Antibody mutations against an iron-only hydrogenase system regulator

The target is a bacterial iron-only hydrogenase system regulator, or possibly one domain of it, and the binder is an antibody Fv.

Target sequence: MPLEKHVIFGVHITDRIHHVDPVQHLFTEFGCSIRTRLGLHEAQKDFCSPNGLIVLEMVGDDDTHKEFIDKLNAIEGVEAQQMVFDHP

Starting Fv: VH: QVQLLQSGAELVRPGSSVKISCKASGYTFTSYYIHWVKQRPGQGLEWIGQIYPPNGRTHYNGNFRDKATLTADKSSSTAYMHLSSLTSEDSAVYFCARRSEESPAFAYWGQGTLVTVSA VL: DIQMTQSPASLSVSVGETVTITCRASENIGNYLIWYQQKQGKSPQLLVYAADNLADGVPSRFSGSGSGTQYSLKINSLQSEDFGSYYCQHAYLAPRTFGAGTKLEIK

Backbone model:
């Protein structure tokens, strides 16, 4: 098997309470391309942060990743960026 | 109470440009997107784009990417739409809008700004 | 881009009748479907959000329904103030496109 790239999505959700449902719908649509999902928020003091940060470890081809990140960035309140680590 | 107050009607010549303002009050301006919508006389609604005032991030309908430029001034709680290279196709009423507190639906609308492009 | 196909383009009906306006999305929009009413010369007003939730102050003769790609707005027992234009809009992925509208006219 050829070595796979490591592709990480960072997904920032501003105004979290009102924007999370479209993100979940999209995650379901692309669920087969998500290997690992890690949610980050401040939860140390009786509060959940209004902003959310999600880290995704991705699998699958580059075209699917481009479609997914473009759709994420098309959701109001969402900014998504990716990091790609090649295996030479 | 949430209000969006738009600048007044504009009569402009073809090839020129216009800048429409939308002054927000009654809420924290930096907490919500401002959306812009076009309506030509006797026609339907067309979503132009959106801006997030804290960082100025925008998304445009592809039909308007070379026509409209959205900006926001946090210090005056005012959003702006700049329309360039005006033609008769740009004659319309332009609205700004903001979502409700509970849903992405546009619950708050400006009164509209009529732009008339005439030779 | 997600296309919204709204029908019919116009209806001519009488007070007291029941009408249904439909809106089809070109892809699944996850119930992020909105209905607006617009009177001549006025700004649009929110009627329904999330496919089936009535906005505050909207009479119960209005109802929204649907899921996935197919949505409807129903107006029971039309009143004279219900005549005007109706638009659907999705609130899923930008661009947040509108349907072409339905003009509801008195017969």
């Amino acid at each position: 098997m050829p070595l796979e790239k490591h592709v990480i999505f960072g997904v920032h959700i501003t105004d979290r309470i009102h924007h999370v449902d479209p993100v979940q719908h999209l995650f379901t649509e692309f669920g087969c391309s998500i290997r690992t999902r890690l949610g980050l928020h401040e939860a140390q003091k009786d509060f959940c942060s209004p902003n959310g940060l999600i880290v995704l470890e991705m699998v699958g081809d580059d075209d699917t990743h481009k479609e997914f990140i473009d759709k994420l960035n098309a959701i109001e309140g969402v900014e998504a960026q990716q990091m790609v680590f090649d295996h030479p | 109470q949430v209000q969006l107050l738009q600048s007044g009607a504009e009569l402009v010549r073809p090839g020129s440009s216009v800048k429409i303002s939308c002054k927000a009050s009654g809420y924290t301006f930096t907490s919500y997107y401002i959306h812009w919508v076009k309506q030509r006389p006797g026609q339907g609604l067309e979503w132009i784009g959106q801006i997030y005032p804290p960082n100025g991030r925008t998304h445009y309908n592809g039909n308007f990417r070379d026509k409209a430029t959205l900006t926001a001034d946090k210090s005056s709680s005012t959003a702006y739409m700049h329309l360039s290279s005006l033609t008769s196709e740009d004659s319309a009423v332009y609205f700004c809008a903001r979502r409700s507190e509970e849903s992405p639906a546009f619950a708050y609308w400006g009164q509209g700004t009529l732009v008339t492009v005439s030779a | 881009d997600i296309q919204m196909t709204q029908s019919p383009a116009s209806l001519s009906v009488s007070v007291g009748e029941t009408v249904t306006i439909t809106c089809r999305a070109s892809e699944n929009i996850g119930n992020y479907l909105i209905w607006y009413q617009q009177k001549q010369g006025k700004s649009p007003q929110l009627l329904v959000y999330a496919a089936d939730n009535l906005a505050d102050g909207v009479p119960s003769r209005f109802s929204g329904s649907g899921s996935g790609t197919q949505y409807s707005l129903k107006i029971n027992s039309l009143q004279s103030e219900d005549f005007g234009s109706y638009y659907c809009q999705h609130a899923y992925l930008a661009p947040r496109t509108f349907g072409a509208g339905t003009k509801l006219e008195i017969k």

The site spans a loop and helix between target T14 and E29, along with a stretch from K71 to E79 that runs from helix through loop into strand. Numbering is sequential along each chain, rather than by an antibody scheme, and antibody residues are marked VH or VL. All structures and binding effects here are computed, not measured. Each candidate carries one mutation and is compared with the parent, the best design so far.

1. VL L93, in CDR-L3, rests against target K71, A74 and I75. Suppose someone swaps in L93E: is that a predicted upgrade for binding? Result: No, a downgrade, and the parent stays. The candidate cannot be placed reliably on the target, so its contacts are unknown. A carboxylate probably suits the nonpolar A74 and I75 poorly, despite the nearby lysine.

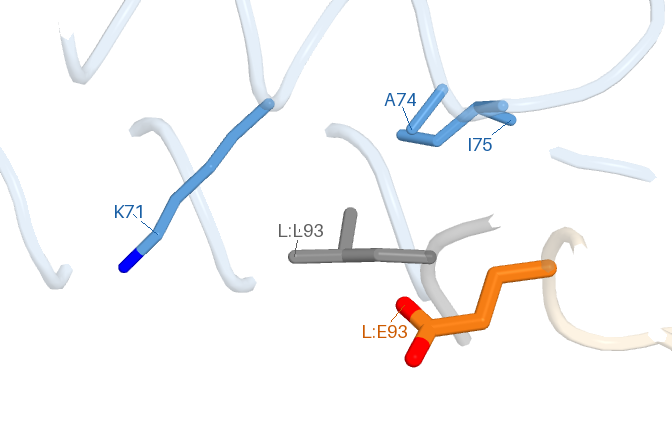
VL L93E by target K71, A74 and I75, with the old side chain gray, the new one orange and target residues blue. In every panel, a dashed line is a polar contact in that particular model; only those that persist from model to model count as bonds in the text.

2. VL Y32, in CDR-L1, touches target D21 and P22 and hydrogen-bonds to the D21 backbone. Does Y32W make the antibody stick better in the model? Result: Yes, predicted binding improves, and this becomes the parent. Tryptophan gives up the hydrogen bond but keeps both neighbors and reaches target H25. In this setting, its broader ring may repay the lost bond.

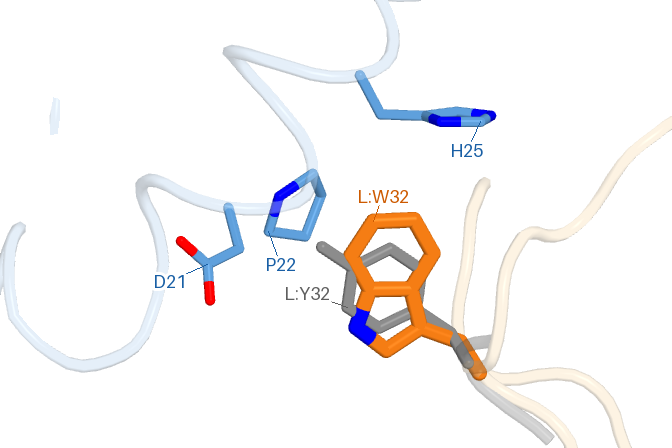
VL Y32W beside target D21, P22 and H25.

3. VL Y92, in CDR-L3, lies against target P22 and H25. Does Y92L strengthen or weaken the modelled complex? Result: It does neither, so the parent is unchanged. Leucine covers the same residues, and VL N28 gains a backbone hydrogen bond to H25. Nonpolar bulk seems sufficient on this helix face, even without a ring.

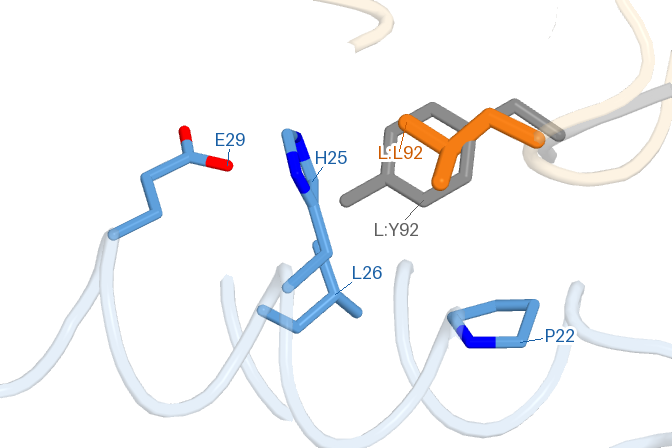
VL Y92L facing target P22, H25, L26 and E29.

4. VL Y92 still covers target P22 and H25. Is Y92H predicted to be beneficial, detrimental or neutral? Result: Strongly detrimental, and it is dropped. No trustworthy binding pose emerges. Histidine is aromatic but smaller and more polar, so it probably cannot supply the hydrophobic cover that tyrosine and leucine give.

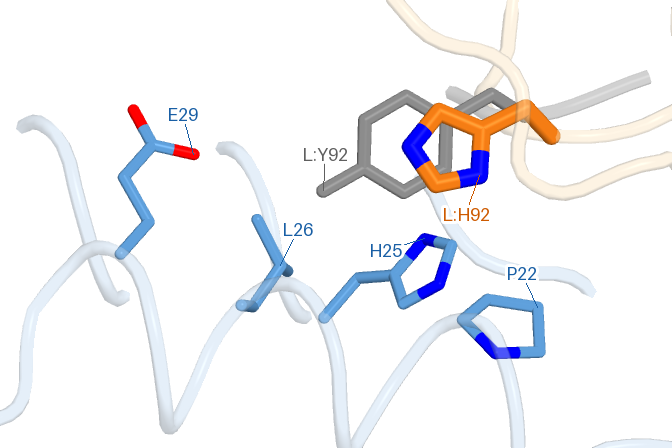
VL Y92H near target P22, H25, L26 and E29.

5. VH Y33, in CDR-H1, contacts target E76 and G77 and hydrogen-bonds to the G77 backbone. Would swapping in Y33L be an upgrade for computed binding? Result: No, a downgrade, so tyrosine stays. Leucine touches only E76. Its short, branched shape may fit this loop poorly.

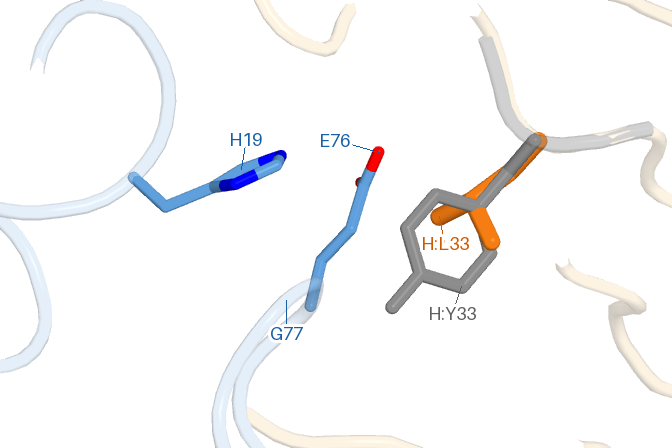
VH Y33L with target H19, E76 and G77.

6. VH P104, in CDR-H3, makes no lasting contact with the target. Does P104Y help the antibody hold on in the prediction? Result: Yes, it improves modelled binding and is carried forward. The ring meets target P22 and E76, VH R99 gains salt bridges to target D15 and E76, and VL W32 reaches target V20. Meanwhile, VH Y52 loses its packing with target T14, and VH R99 and E101 each lose an interaction with target H18. Tyrosine likely fills unused space between the two stretches of the site, and removing proline may also let the loop resettle.

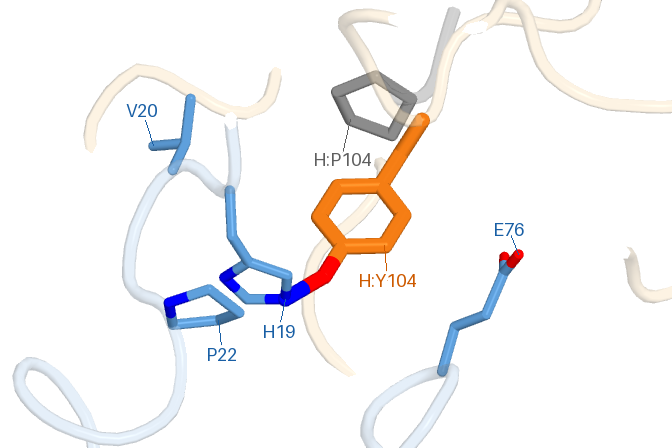
VH P104Y among target H19, V20, P22 and E76.

7. VL Y92 sits on target P22 and H25. Is Y92N expected to strengthen or weaken the complex? Result: It weakens it greatly in the prediction and is discarded. The model finds no dependable arrangement of the partners. As with histidine, a smaller polar side chain appears unable to replace a hydrophobic one.

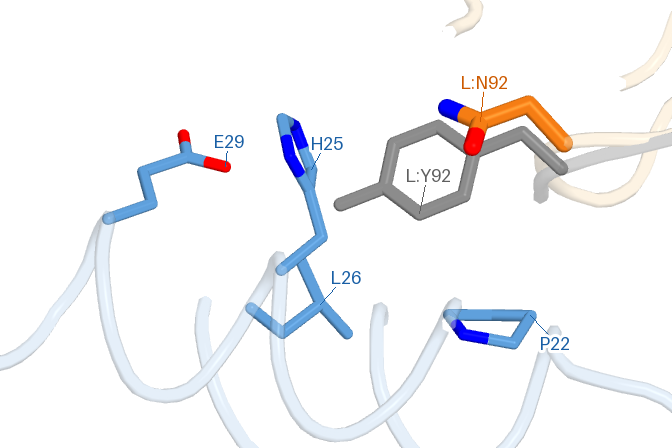
VL Y92N opposite target P22, H25, L26 and E29.

8. VH Y33 lies along target E76 and G77, bonding to the G77 backbone. Which label fits the computed effect of Y33F: beneficial, detrimental or neutral? Result: Neutral, and the parent stands. Phenylalanine keeps both neighbors without the hydrogen bond, suggesting that the hydroxyl adds little.

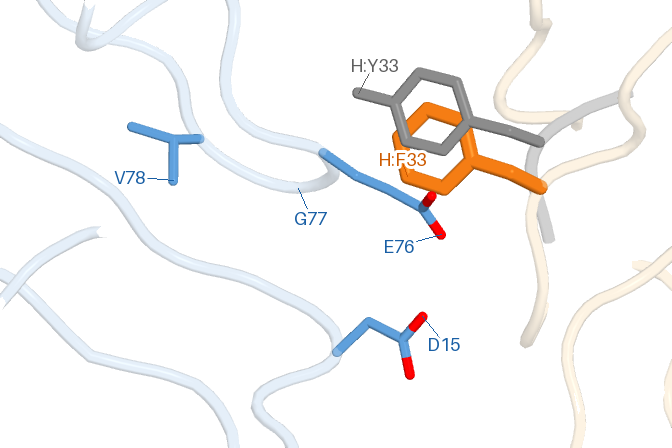
VH Y33F with target D15, E76, G77 and V78.

9. VL W32 spreads across target V20, D21, P22 and H25. Suppose W32V is swapped in: does the model see an upgrade for binding? Result: Yes, an upgrade, and the new parent. Valine touches only V20, but VL N28 gains backbone and side-chain hydrogen bonds to H25, and VH R57 bonds to the target N73 backbone. VH Y33 loses its bond to target G77. With VH Y104 now covering P22, a smaller residue may let the antibody seat differently. Since enlarging this position helps in candidate 2, its preference may depend on its neighbors.

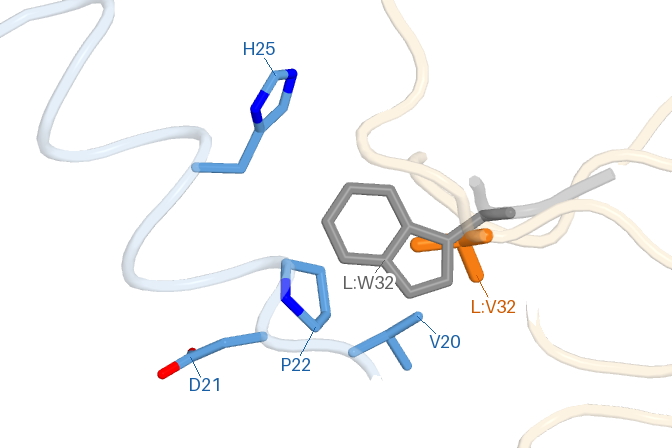
VL W32V beside target V20, D21, P22 and H25.

10. VH Y104 now nestles among target I17, V20, P22 and E76. Does Y104F give a better predicted grip? Result: No, binding stays roughly where it is, and tyrosine is kept. Phenylalanine holds the same contacts, VL Y49 meets target H19, and VL E27 no longer sits close to the like-charged target E29. The ring, more than its hydroxyl, probably does the work in this largely nonpolar patch.

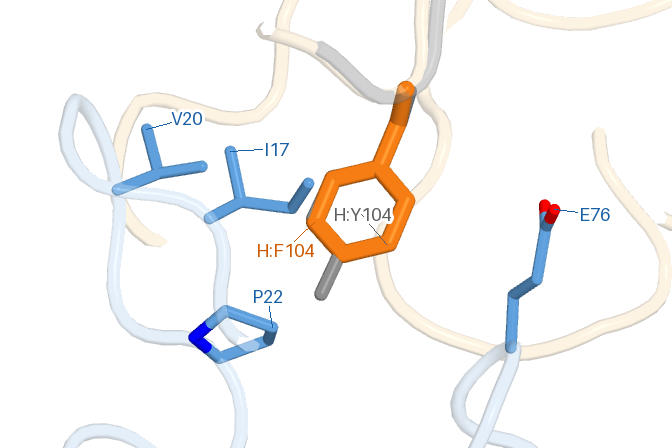
VH Y104F among target I17, V20, P22 and E76.

11. VL N53, in CDR-L2, touches and hydrogen-bonds to target H19. Does N53F strengthen or weaken the computed complex? Result: Neither, and it is not adopted. Phenylalanine leans on H19 without bonding, and VL N28 loses its side-chain hydrogen bond to target H25. Ring contact may roughly offset the polar losses.

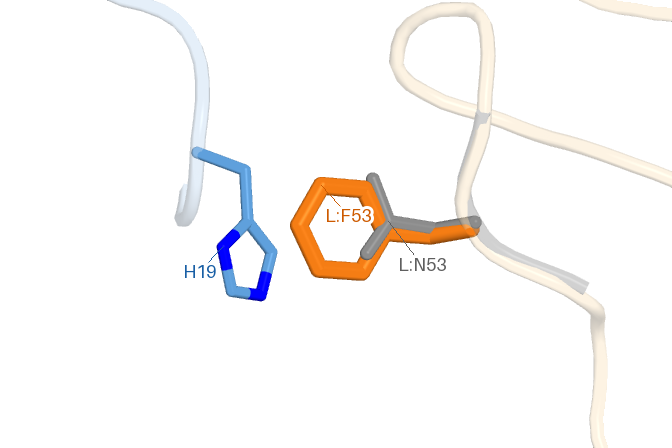
VL N53F next to target H19.

12. In the current parent, VH Y33 contacts only target E76. In this setting, is Y33F modelled as beneficial, detrimental or neutral? Result: Neutral again, leaving the parent as it is. Phenylalanine touches E76 and G77, and VL E27 moves away from target E29. The hydroxyl again looks dispensable.

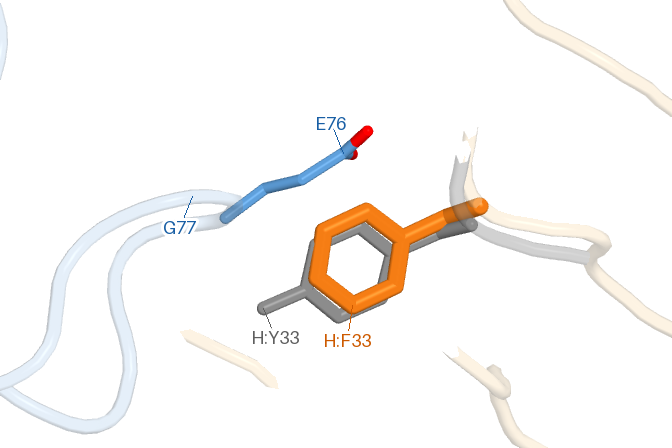
VH Y33F against target E76 and G77.

13. VH Y33 rests on the acidic target E76. Would putting in Y33K be a predicted upgrade for binding? Result: No, a downgrade, and it is set aside. Lysine touches E76 but forms no salt bridge. VH R57 trades its hydrogen bonds to target N73 and V78 for a salt bridge to target E79, and VL Y49 meets target H19. E76 already pairs with VH R99 and VL R96, so another positive charge may be unwelcome.

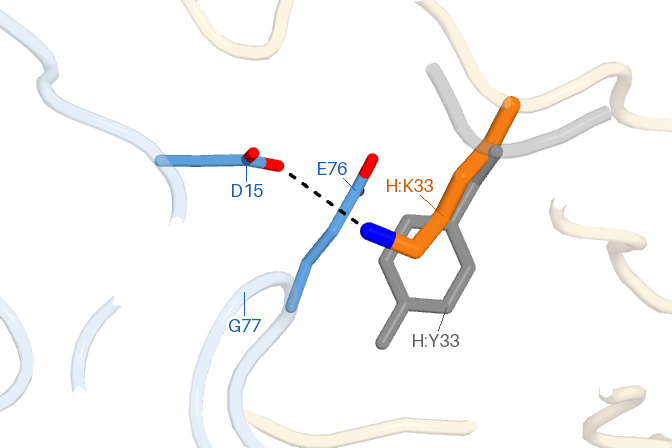
VH Y33K near target D15, E76 and G77.

14. VH Y52, in CDR-H2, only grazes target T14. Does Y52W make the modelled antibody stick better? Result: No, predicted binding is about level, and the parent remains. Tryptophan makes fuller contact with T14, VL Y49 reaches target H19, and VL E27 parts from target E29. More surface at this apparent edge of the site seems to count for little.

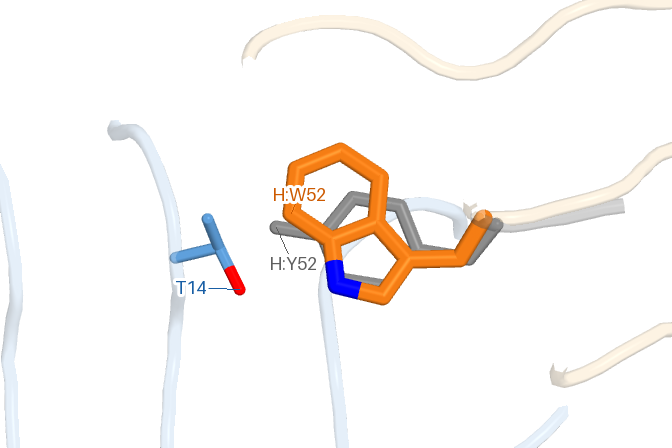
VH Y52W beside target T14.

15. VH Y33 has target E76 as its partner. Does Y33M strengthen or weaken the predicted complex? Result: It does neither, and tyrosine is retained. Methionine touches E76, and VL Y49 meets target H19. VH R57 loses its bonds to target N73 and V78, as it does with lysine, so that loss alone cannot explain candidate 13. A flexible, uncharged chain may fit where branched leucine does not, although leucine is tested in an earlier parent and the contacts do not separate the two.

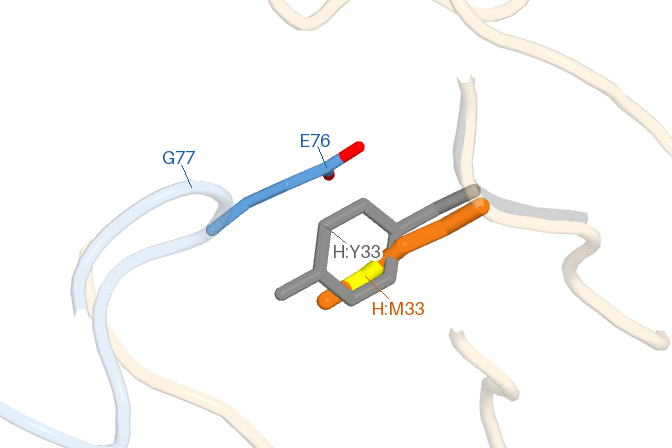
VH Y33M by target E76 and G77.

16. VL N31, in CDR-L1, just brushes target V20. Is the expected effect of N31S beneficial, detrimental or neutral? Result: Neutral, with no change of parent. Serine is equally marginal, while VL Y49 picks up target H19. Neither small polar residue seems close enough to matter much.

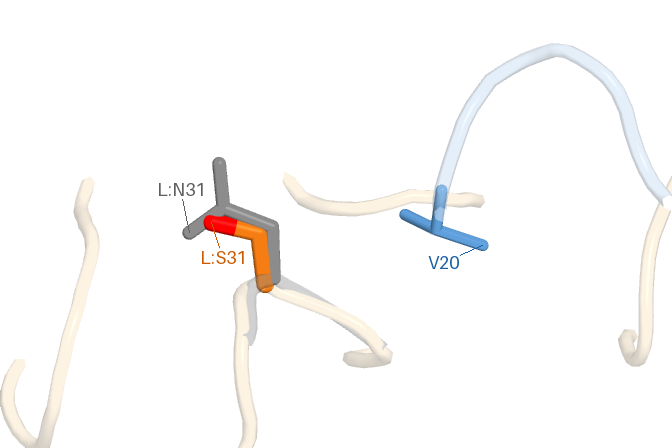
VL N31S near target V20.

17. VH E102, in CDR-H3, skims target I17 and H18. Suppose E102G is introduced: is computed binding upgraded? Result: No, it is more of a wash, and glutamate stays. Glycine makes faint contact with target I17 and H19, VL Y49 meets H19, and VL E27 leaves target E29. The acidic side chain apparently contributes little.

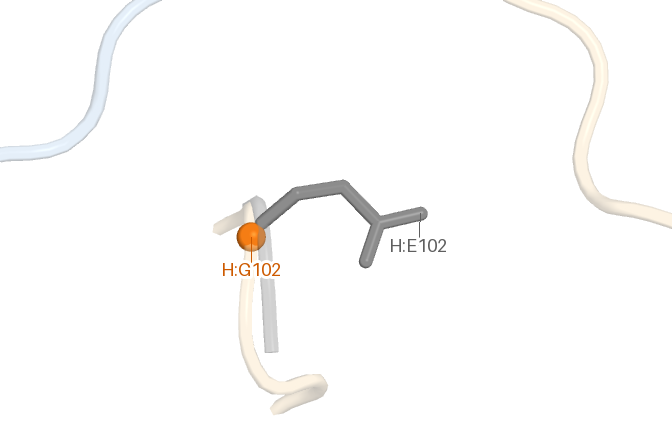
VH E102G, with no target residue close enough to be drawn.

18. VH S103, in CDR-H3, has only a glancing contact with target I17. Does S103V improve the antibody's predicted hold? Result: No, it stays much the same, and the parent is kept. Valine lightly touches target I17, H18 and H19. VH R99 meets I17, VH E102 hydrogen-bonds to H18 through backbone and side chain, and VL E27 separates from target E29. Why these changes bring no gain is unclear from the contacts.

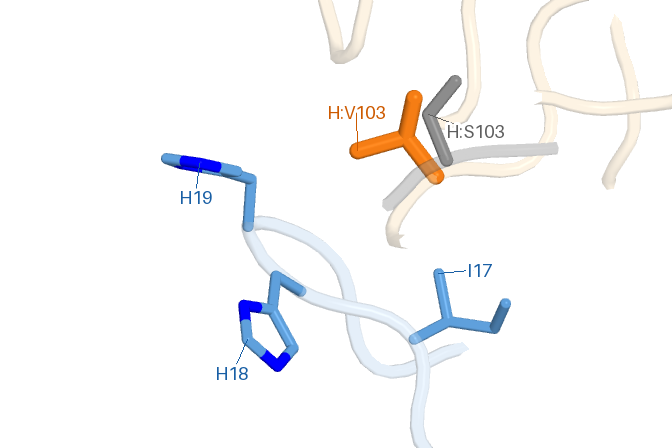
VH S103V alongside target I17, H18 and H19.

The best design overall is candidate 9, which carries VH P104Y and VL Y32V, the latter reached by way of tryptophan. It is predicted to bind far better than the start, with a confidently modelled interface.

Final Fv: VH: QVQLLQSGAELVRPGSSVKISCKASGYTFTSYYIHWVKQRPGQGLEWIGQIYPPNGRTHYNGNFRDKATLTADKSSSTAYMHLSSLTSEDSAVYFCARRSEESYAFAYWGQGTLVTVSA VL: DIQMTQSPASLSVSVGETVTITCRASENIGNVLIWYQQKQGKSPQLLVYAADNLADGVPSRFSGSGSGTQYSLKINSLQSEDFGSYYCQHAYLAPRTFGAGTKLEIK

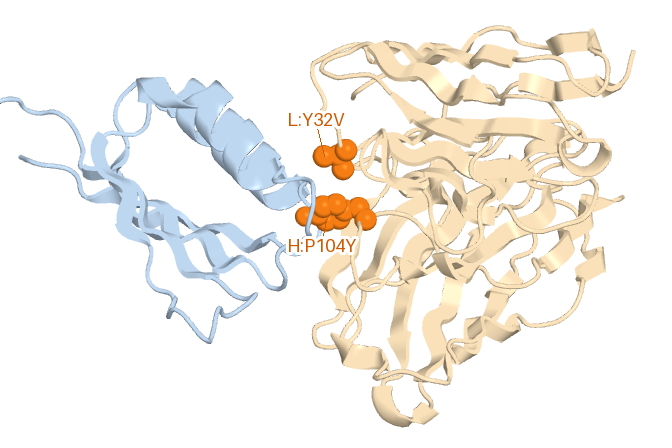
The whole final complex, with the target pale blue, the binder pale orange and the side chains that differ from the start as orange spheres.

What does this target want from a binder? The predictions favor hydrophobic cover in three places: an aromatic ring at VH 104 against target I17, V20, P22 and E76; tyrosine or leucine at VL 92 over target P22 and H25; and leucine at VL 93 against target K71, A74 and I75. With VH Y104 present, they prefer valine to tryptophan at VL 32. VH 33 accepts tyrosine, phenylalanine or methionine.

Polar contacts surround this core in the model. Target E76 is held by VH H35, VH R99 and VL R96, with R99 also pairing with target D15. VH R57 and H59 bond to target N73, VL A94 to the target A74 backbone, and VL N28 to target H25. These positions are not mutated, so their individual worth is untested.

The predictions disfavor histidine or asparagine at VL 92 most strongly, followed by glutamate at VL 93 and leucine or lysine at VH 33. The mutations tried at VH 52, 102 and 103 and VL 31 and 53 leave predicted binding about unchanged.